User: How can a small protein grip a surface where greasy side chains lie among polar groups and backbone, all of which give up water when covered? The target is a putative nickel-responsive regulator from Archaea, and the binder is a 68-residue minibinder.

Target: MIYWLTTWGVGQNMTIVSMSVTDELLSRFDQISEARGFRSRSDALREAMRSYLDEAEWQNAQGENQIVITMIYDEIGPRGELSVLQHRYEEIQMMLHLHLEKGQCMEVFIARGPNHRLREILGKIRKVKGVRSLRFISTSTPAH

Starting binder: GIRGARINIRYRGDDVIIEVYIEFEDGEERLIARYEVSEDELQDVIQRIVIELIKEGITVELEVEEEE

Modelled complex:
């Protein structure tokens, strides 16, 4: 039996972080965040932090990996563009779609291949207008 | 052996019910996990369920039921 499934339900701890930033840096960050469709500064910051961590993970780009990519978008938006990406990249083995409440959708890509190809795919998805909350996890990432 | 897994998702009020079924090669299907989460938690939970099934070499299908 898969024991990790029975222990997952524990809630996440949240930490409040304060930092000082220059007006210029914040203004540029907010401009890009809005253009990418983020609904709040906090969401954009969390995605930026995840991207920073992901880049450290890609430093050994010669290996193969398998990842699960999830993203959220409004139902009138990029689904056709995401479907084109799925067909263009053989590394994307599966595309799964969920309708969420409040007119939102979640897409799940399952991808396997060389790390540089997976990085390219993530970069392409990040550029699709309307995609929010882009996250991925790899088989090499510790999980409970 | 195991032929695959089906992740069933249905809404109940403000909560989301996630049920993970394992399908065996003989056609038997067994519920192995059930979660009740908020929609805010759904993305992380689905991502982790899918990756753990993939780590076990299990083919994954995702299904959404429309229940009120």
């Amino acid at each position: 039996m898969i024991y990790w499934l029975t222990t997952w339900g524990v809630g996440q701890n949240m930490t409040i972080v304060s930092m000082s930033v220059t007006d210029e840096l914040l203004s540029r960050f907010d401009q890009i965040s809005e253009a990418r469709g983020f609904r709040s500064r906090s969401d954009a910051l969390r995605e930026a932090m995840r991207s920073y961590l992901d880049e450290a993970e890609w430093q050994n780009a010669q290996g193969e990996n398998q990842i699960v990519i999830t993203m959220i978008y409004d139902e009138i938006g990029p689904r056709g563009e995401l479907s084109v990406l799925q067909h263009r990249y053989e590394e994307i083995q599966m595309m799964l779609h969920l309708h969420l409440e409040k007119g939102q959708c979640m897409e799940v890509f399952i991808a396997r291949g060389p790390n540089h190809r997976l990085r390219e795919i993530l970069g392409k998805i990040r550029k699709v207008k309307g995609v929010r909350s882009l996250r991925f996890i790899s088989t090499s990432t510790p999980a409970h | 052996g195991i032929r695959g897994a089906r992740i069933n998702i249905r809404y109940r009020g403000d909560d989301v019910i996630i049920e993970v079924y394992i399908e065996f090669e003989d056609g038997e299907e067994r519920l192995i996990a059930r979660y009740e989460v908020s929609e805010d938690e759904l993305q992380d939970v689905i991502q982790r369920i899918v990756i753990e099934l993939i780590k076990e070499g299990i083919t994954v299908e995702l299904e959404v039921e429309e229940e009120e």

Advisor: It has to cover the nonpolar patches while offering partners to the polar groups it buries. The starting design lays its helix across the target's strands, while its own strands meet the target's Leu98 region and N-terminal loop. All structures and binding outcomes here are computed, not measured.

User: What does I49V do in the binder's helix?

Advisor: Predicted affinity is about unchanged. Ile49 rests against the target's Leu5 and Trp8, whereas the shorter valine only grazes Trp8. That bit of packing seems dispensable, and the starting design remains the current lead.

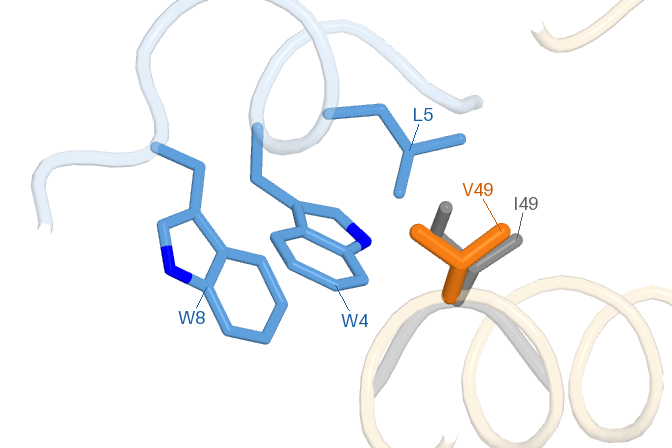
I49V near target Trp4, Leu5 and Trp8, with the old side chain gray, the new one orange and target residues blue. Throughout, dashed lines are the polar contacts of just the one model drawn; the description keeps to bonds found in a majority of the models.

User: And Q43E, earlier in the helix?

Advisor: This mutant is expected to be a much weaker binder. Gln43 hydrogen-bonds to both backbone and side chain of the target's Thr70 and Ser133, and lies against its Ile72 and Arg135. With glutamate, the binder cannot be placed reliably. The shape is similar, so the likely problem is trading an amide that donates hydrogen bonds for a charge that only accepts them.

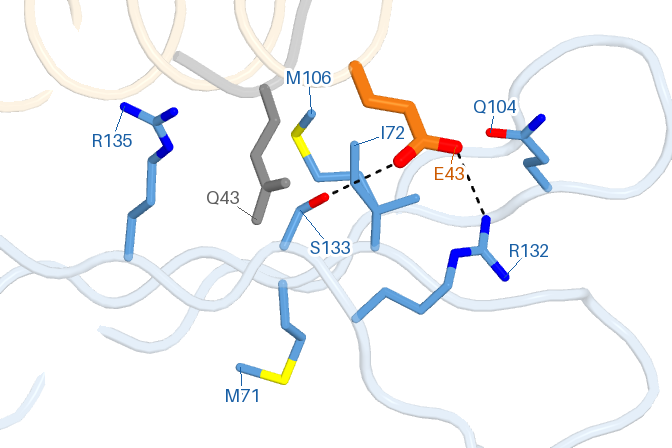
Q43E with target Ile72, Met106, Ser133 and Arg135.

User: What about I49Y?

Advisor: Predicted affinity is lower. Tyrosine keeps isoleucine's contacts with target Leu5 and Trp8 and adds a hydrogen bond to the Leu5 backbone. Elsewhere, binder Glu39 exchanges its bond to the target's Glu101 backbone for one to Gln104, and binder Val50 leaves target Ile110. Since valine is tolerated here, the ring's bulk may be disturbing the helix's fit.

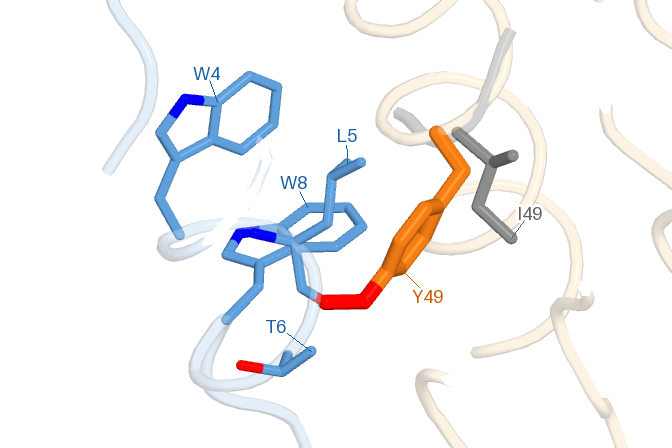
I49Y with target Trp4, Leu5, Thr6 and Trp8.

User: How does E39Q, near the start of the helix, fare?

Advisor: It is expected to bind about as well as the current lead. Binder Glu39 bonds to the backbone of target Glu101, bringing like charges together. Glutamine removes that repulsion and still hydrogen-bonds to Glu101, but binder Glu52 and Lys55 lose contacts at the helix's far end, perhaps offsetting any benefit.

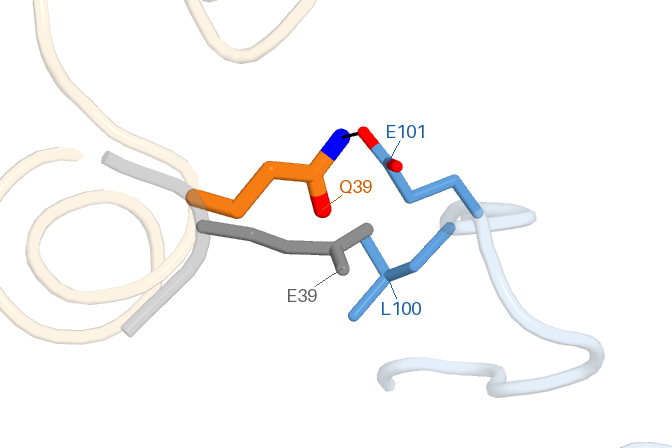
E39Q with target Leu100 and Glu101.

User: What happens with V64A, in the binder's fourth strand?

Advisor: Predicted affinity hardly moves. Val64 leans on target Leu98, while alanine just brushes Leu98 and His99. Binder Glu39 and Lys55 also lose hydrogen bonds to the target's backbone. Valine's contact apparently contributes little.

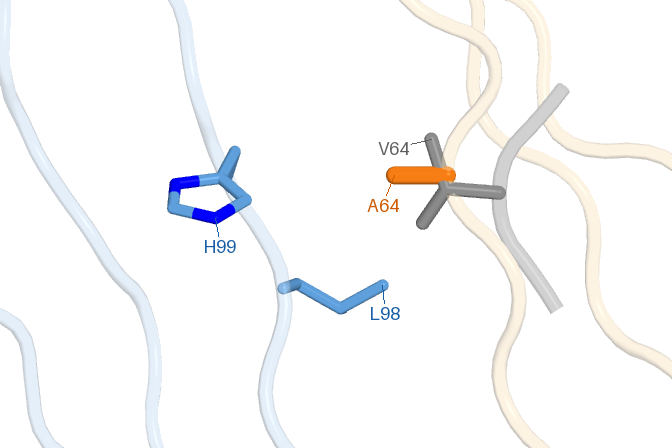
V64A with target Leu98 and His99.

User: And R48Y, midway along the helix?

Advisor: No real change in affinity is predicted. Arg48 lies against target Trp8 and bonds to the backbone of target His144. Tyrosine keeps only the Trp8 contact, and a few interactions elsewhere lapse, including binder Gln43's bond to the target's Ser133 side chain. Covering Trp8 may be all this position needs to do.

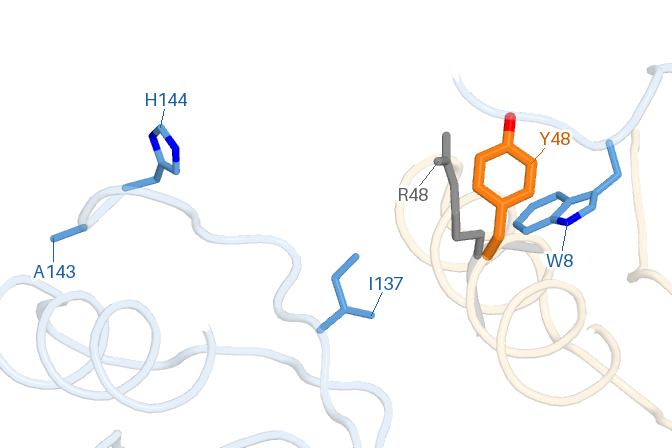
R48Y with target Trp8, Ile137 and His144.

User: What does Q43L do?

Advisor: Predicted affinity falls sharply, and no dependable bound arrangement emerges. Leucine offers nonpolar bulk but none of glutamine's hydrogen bonds to target Thr70 and Ser133. Taken with the glutamate result, this suggests the pocket needs a neutral group that can both donate and accept.

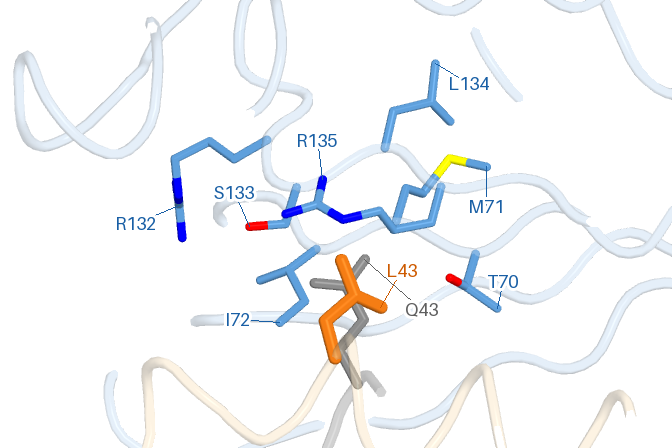
Q43L with target Thr70, Ile72, Ser133 and Arg135.

User: What about Q47E, a helical turn further on?

Advisor: The mutant is expected to be a weaker binder. Gln47 hydrogen-bonds to the target's Val68 backbone and to Thr70, nestling against Arg135, Phe136 and Ile137. The glutamate version has no trustworthy placement. Even with that arginine nearby, burying a charge and losing a hydrogen-bond donor probably costs too much.

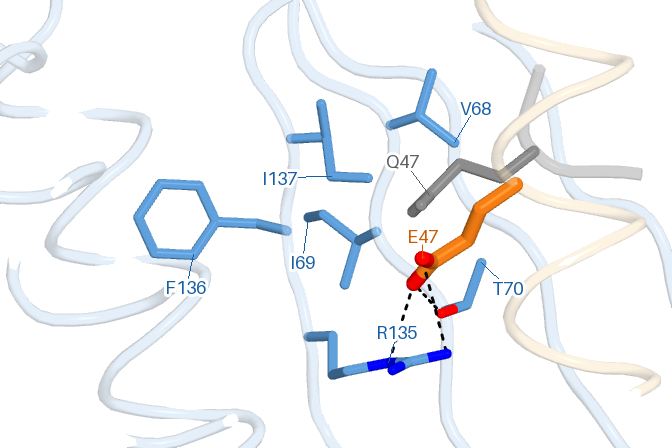
Q47E with target Val68, Thr70, Arg135 and Ile137.

User: How does E52Y, later in the helix, compare?

Advisor: Its predicted affinity is lower than the current lead's. Glu52 touches target Trp4, whereas tyrosine meets target Met1 and Leu5 instead. The ring may suit this N-terminal loop poorly, though the contacts alone do not explain the drop.

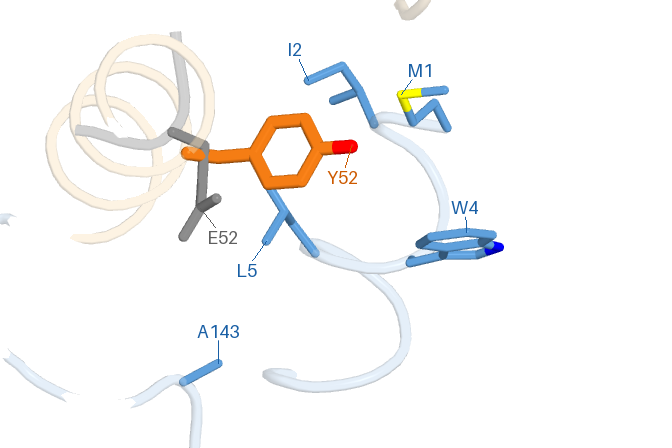
E52Y with target Met1, Trp4 and Leu5.

User: And E52V?

Advisor: This one is expected to bind about equally well. Valine trades target Trp4 for Leu5 and Trp8. Binder Ile54 gains contact with target Thr139, while binder Asp44 loses its salt bridge to target Arg135. Neither the charge at position 52 nor its Trp4 contact seems essential, which points to size as tyrosine's problem.

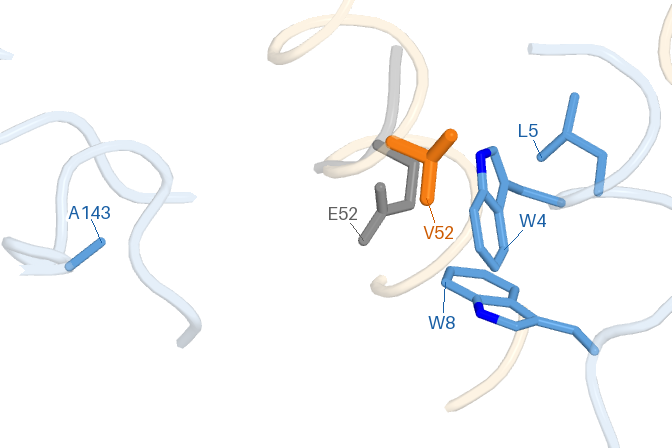
E52V with target Trp4, Leu5 and Trp8.

User: What happens with L42K, in the first part of the helix?

Advisor: A far weaker binder is expected. Leu42 sits against target Met106, a natural nonpolar pairing, and with lysine the complex cannot be modelled with confidence. Stripping water from a charged amine in this greasy spot is the probable cost.

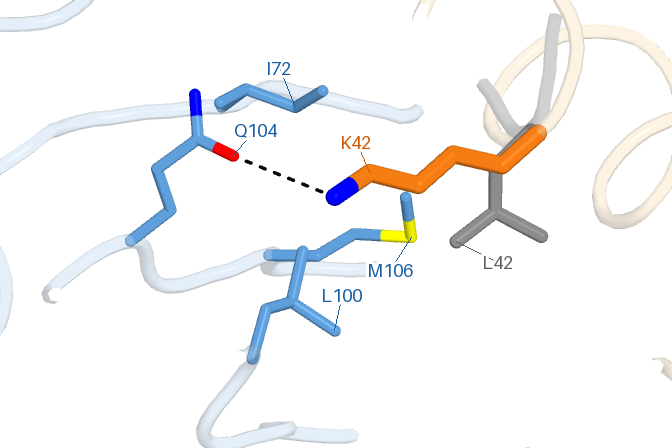
L42K with target Ile72, Leu100 and Met106.

User: What about the opposite charge, L42D?

Advisor: Predicted affinity is again much lower, with no reliable docking. Aspartate is short and charged, a poor substitute for leucine beside target Met106. Since both charges fare badly, the position appears to need hydrophobic character.

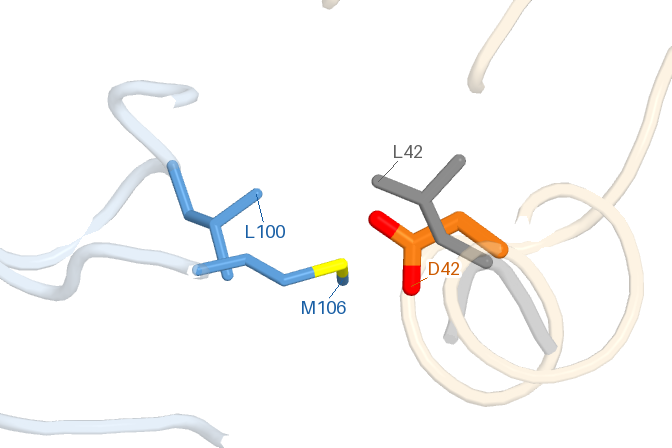
L42D laid onto the earlier design's pose, with target Leu100 and Met106.

User: What does V64Q do?

Advisor: It is expected to be a stronger binder. Glutamine preserves valine's contact with target Leu98 and adds a hydrogen bond to the backbone of target His99. The longer side chain plausibly helps by reaching a polar group that neither valine nor alanine can satisfy. This mutant becomes the current lead.

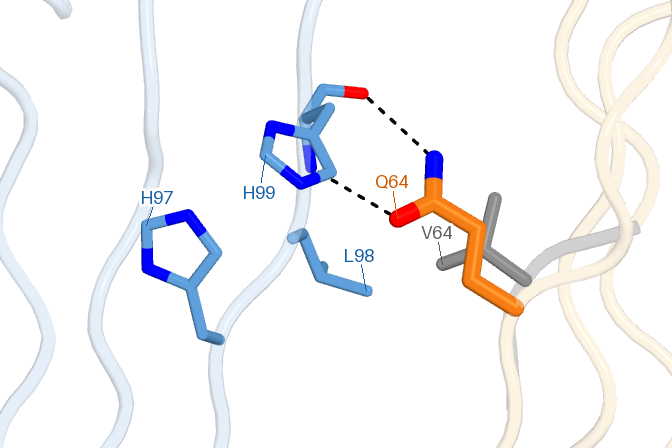
V64Q with target His97, Leu98 and His99.

User: And I58L, in the loop after the helix?

Advisor: Predicted affinity is higher. In this background, neither isoleucine nor leucine at position 58 keeps steady contact with the target. Binder Leu42 gains contact with target Leu98, although binder Glu39 also comes near the like-charged target Glu101. Any benefit is presumably indirect, perhaps through how the binder settles. The current lead now carries V64Q/I58L.

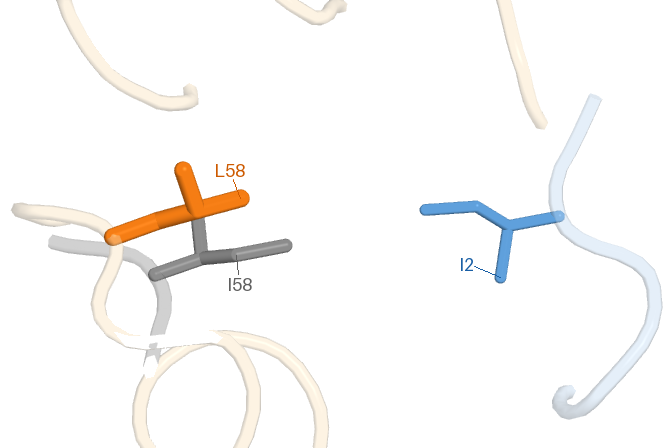
I58L with target Ile2.

User: How does K55R, late in the helix, fare?

Advisor: Affinity is predicted to stay about level. Lys55 touches target Thr139. Arginine keeps that contact and forms salt bridges with the target's Glu47 and Asp54, but also approaches the target's positive Arg50. The binder shifts, and its Ile32 and Tyr35 lose their hold on target Ile2 and Leu5. Gains and losses seem to cancel, so lysine stays.

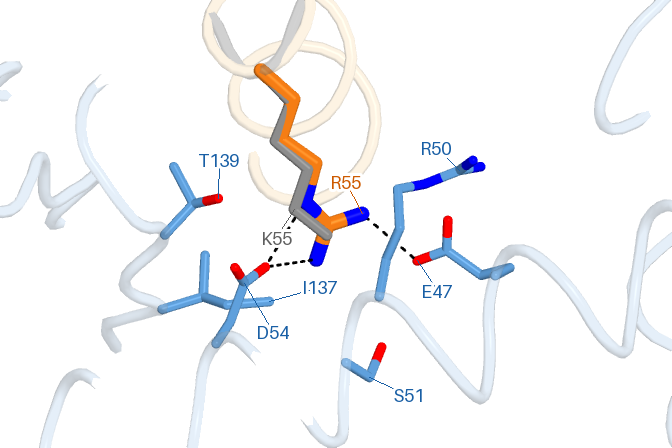
K55R with target Glu47, Arg50, Asp54 and Thr139, the old binder laid onto the new pose.

User: What about R48L?

Advisor: The expected binding strength is essentially the same. In the current lead, Arg48 touches target Trp8 and Ile137, and leucine retains only Trp8. As with tyrosine, a nonpolar surface against that tryptophan appears sufficient, with no need for a positive charge.

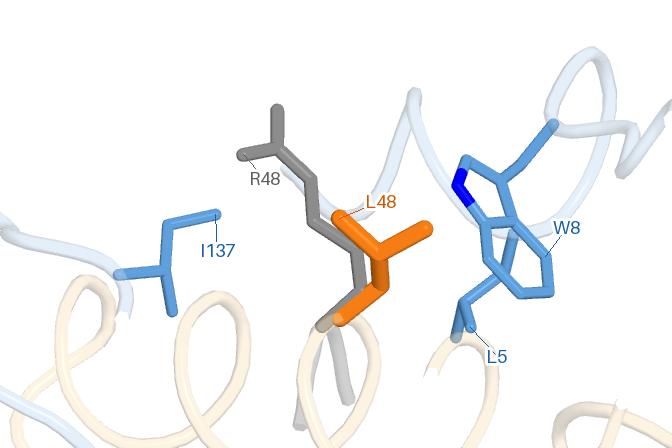
R48L with target Leu5, Trp8 and Ile137.

User: And I51D, also in the helix?

Advisor: Predicted affinity drops steeply. Ile51 spans the target's Val68, Ile137, Ser138 and Thr139, whereas aspartate reaches only Ile137 and Thr139. It likely loses twice, by leaving Val68 less covered and by placing a charge against a largely nonpolar patch.

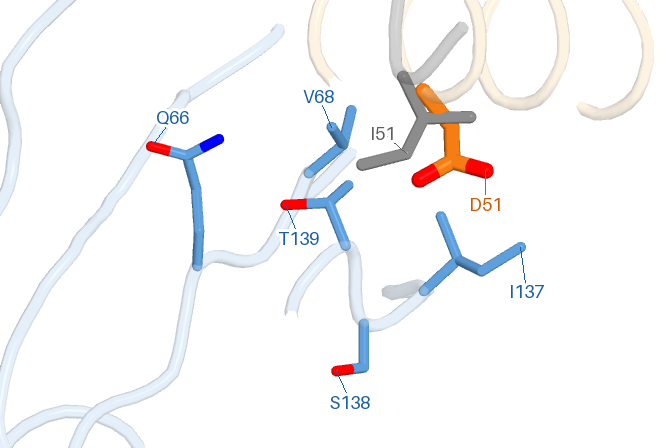
I51D with target Val68, Ile137, Ser138 and Thr139.

User: What happens with Q64R?

Advisor: It is expected to match the current lead, which stays. Gln64 lies against target Leu98 and His99 and bonds to the His99 backbone. Arginine gives up that packing, but bonds to the backbones of target His99 and Leu100 and forms a salt bridge with target Glu101. The shared His99 bond may be what counts, as the extra polar contacts bring no net gain.

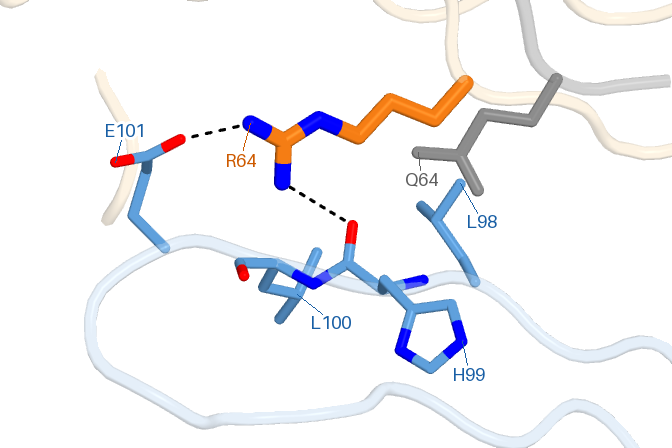
Q64R with target Leu98, His99, Leu100 and Glu101.

User: And Q64F?

Advisor: This mutant is expected to be a much weaker binder. Phenylalanine touches target Leu98 but cannot make the His99 hydrogen bond. Binder Glu39 also loses its bond to the target's Glu101 backbone, and binder Leu42 parts from Leu98. Valine and alanine lack the His99 bond too, so the rigid ring may carry a further cost by displacing its neighbors.

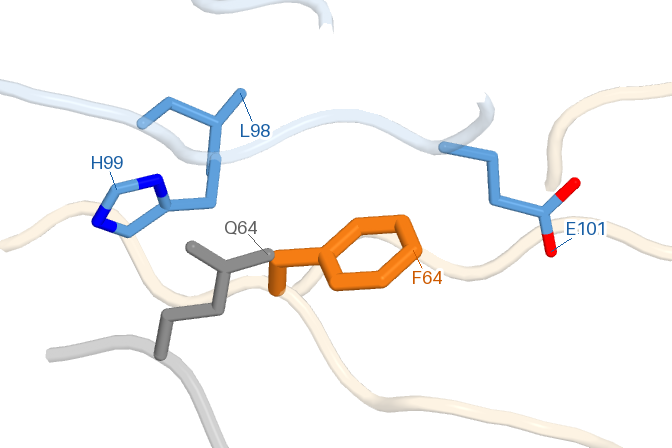
Q64F with target Leu98, His99 and Glu101.

User: Which design comes out best overall?

Advisor: The one carrying V64Q/I58L. Its predicted affinity is much higher than the starting design's, and its interface is modelled with confidence.

Final binder: GIRGARINIRYRGDDVIIEVYIEFEDGEERLIARYEVSEDELQDVIQRIVIELIKEGLTVELEQEEEE

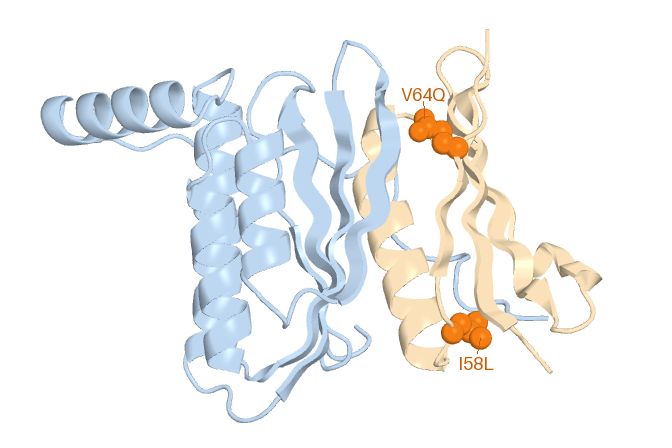
The final complex, with the target pale blue, the binder pale orange and the V64Q/I58L side chains as orange spheres.

User: So what does this target want from a binder?

Advisor: The predictions favor a helix that combines neutral amides with hydrophobic side chains. Binder Gln43 and Gln47 hydrogen-bond into the target's strands around Thr70, while binder Leu42 covers target Met106 and Leu98, and binder Ile51 covers target Val68 and Ile137.

At binder position 64, they favor a long, flexible hydrogen-bond donor, glutamine or arginine, that reaches the target's His99 backbone. Leucine is preferred to isoleucine at binder position 58, apparently for indirect reasons. Binder positions 39, 48 and 55 tolerate the substitutions tried, and 49 and 52 accept valine.

The predictions argue against charge at binder position 42, acidic residues at 43, 47 or 51, leucine at 43, and aromatic rings at 49, 52 or 64.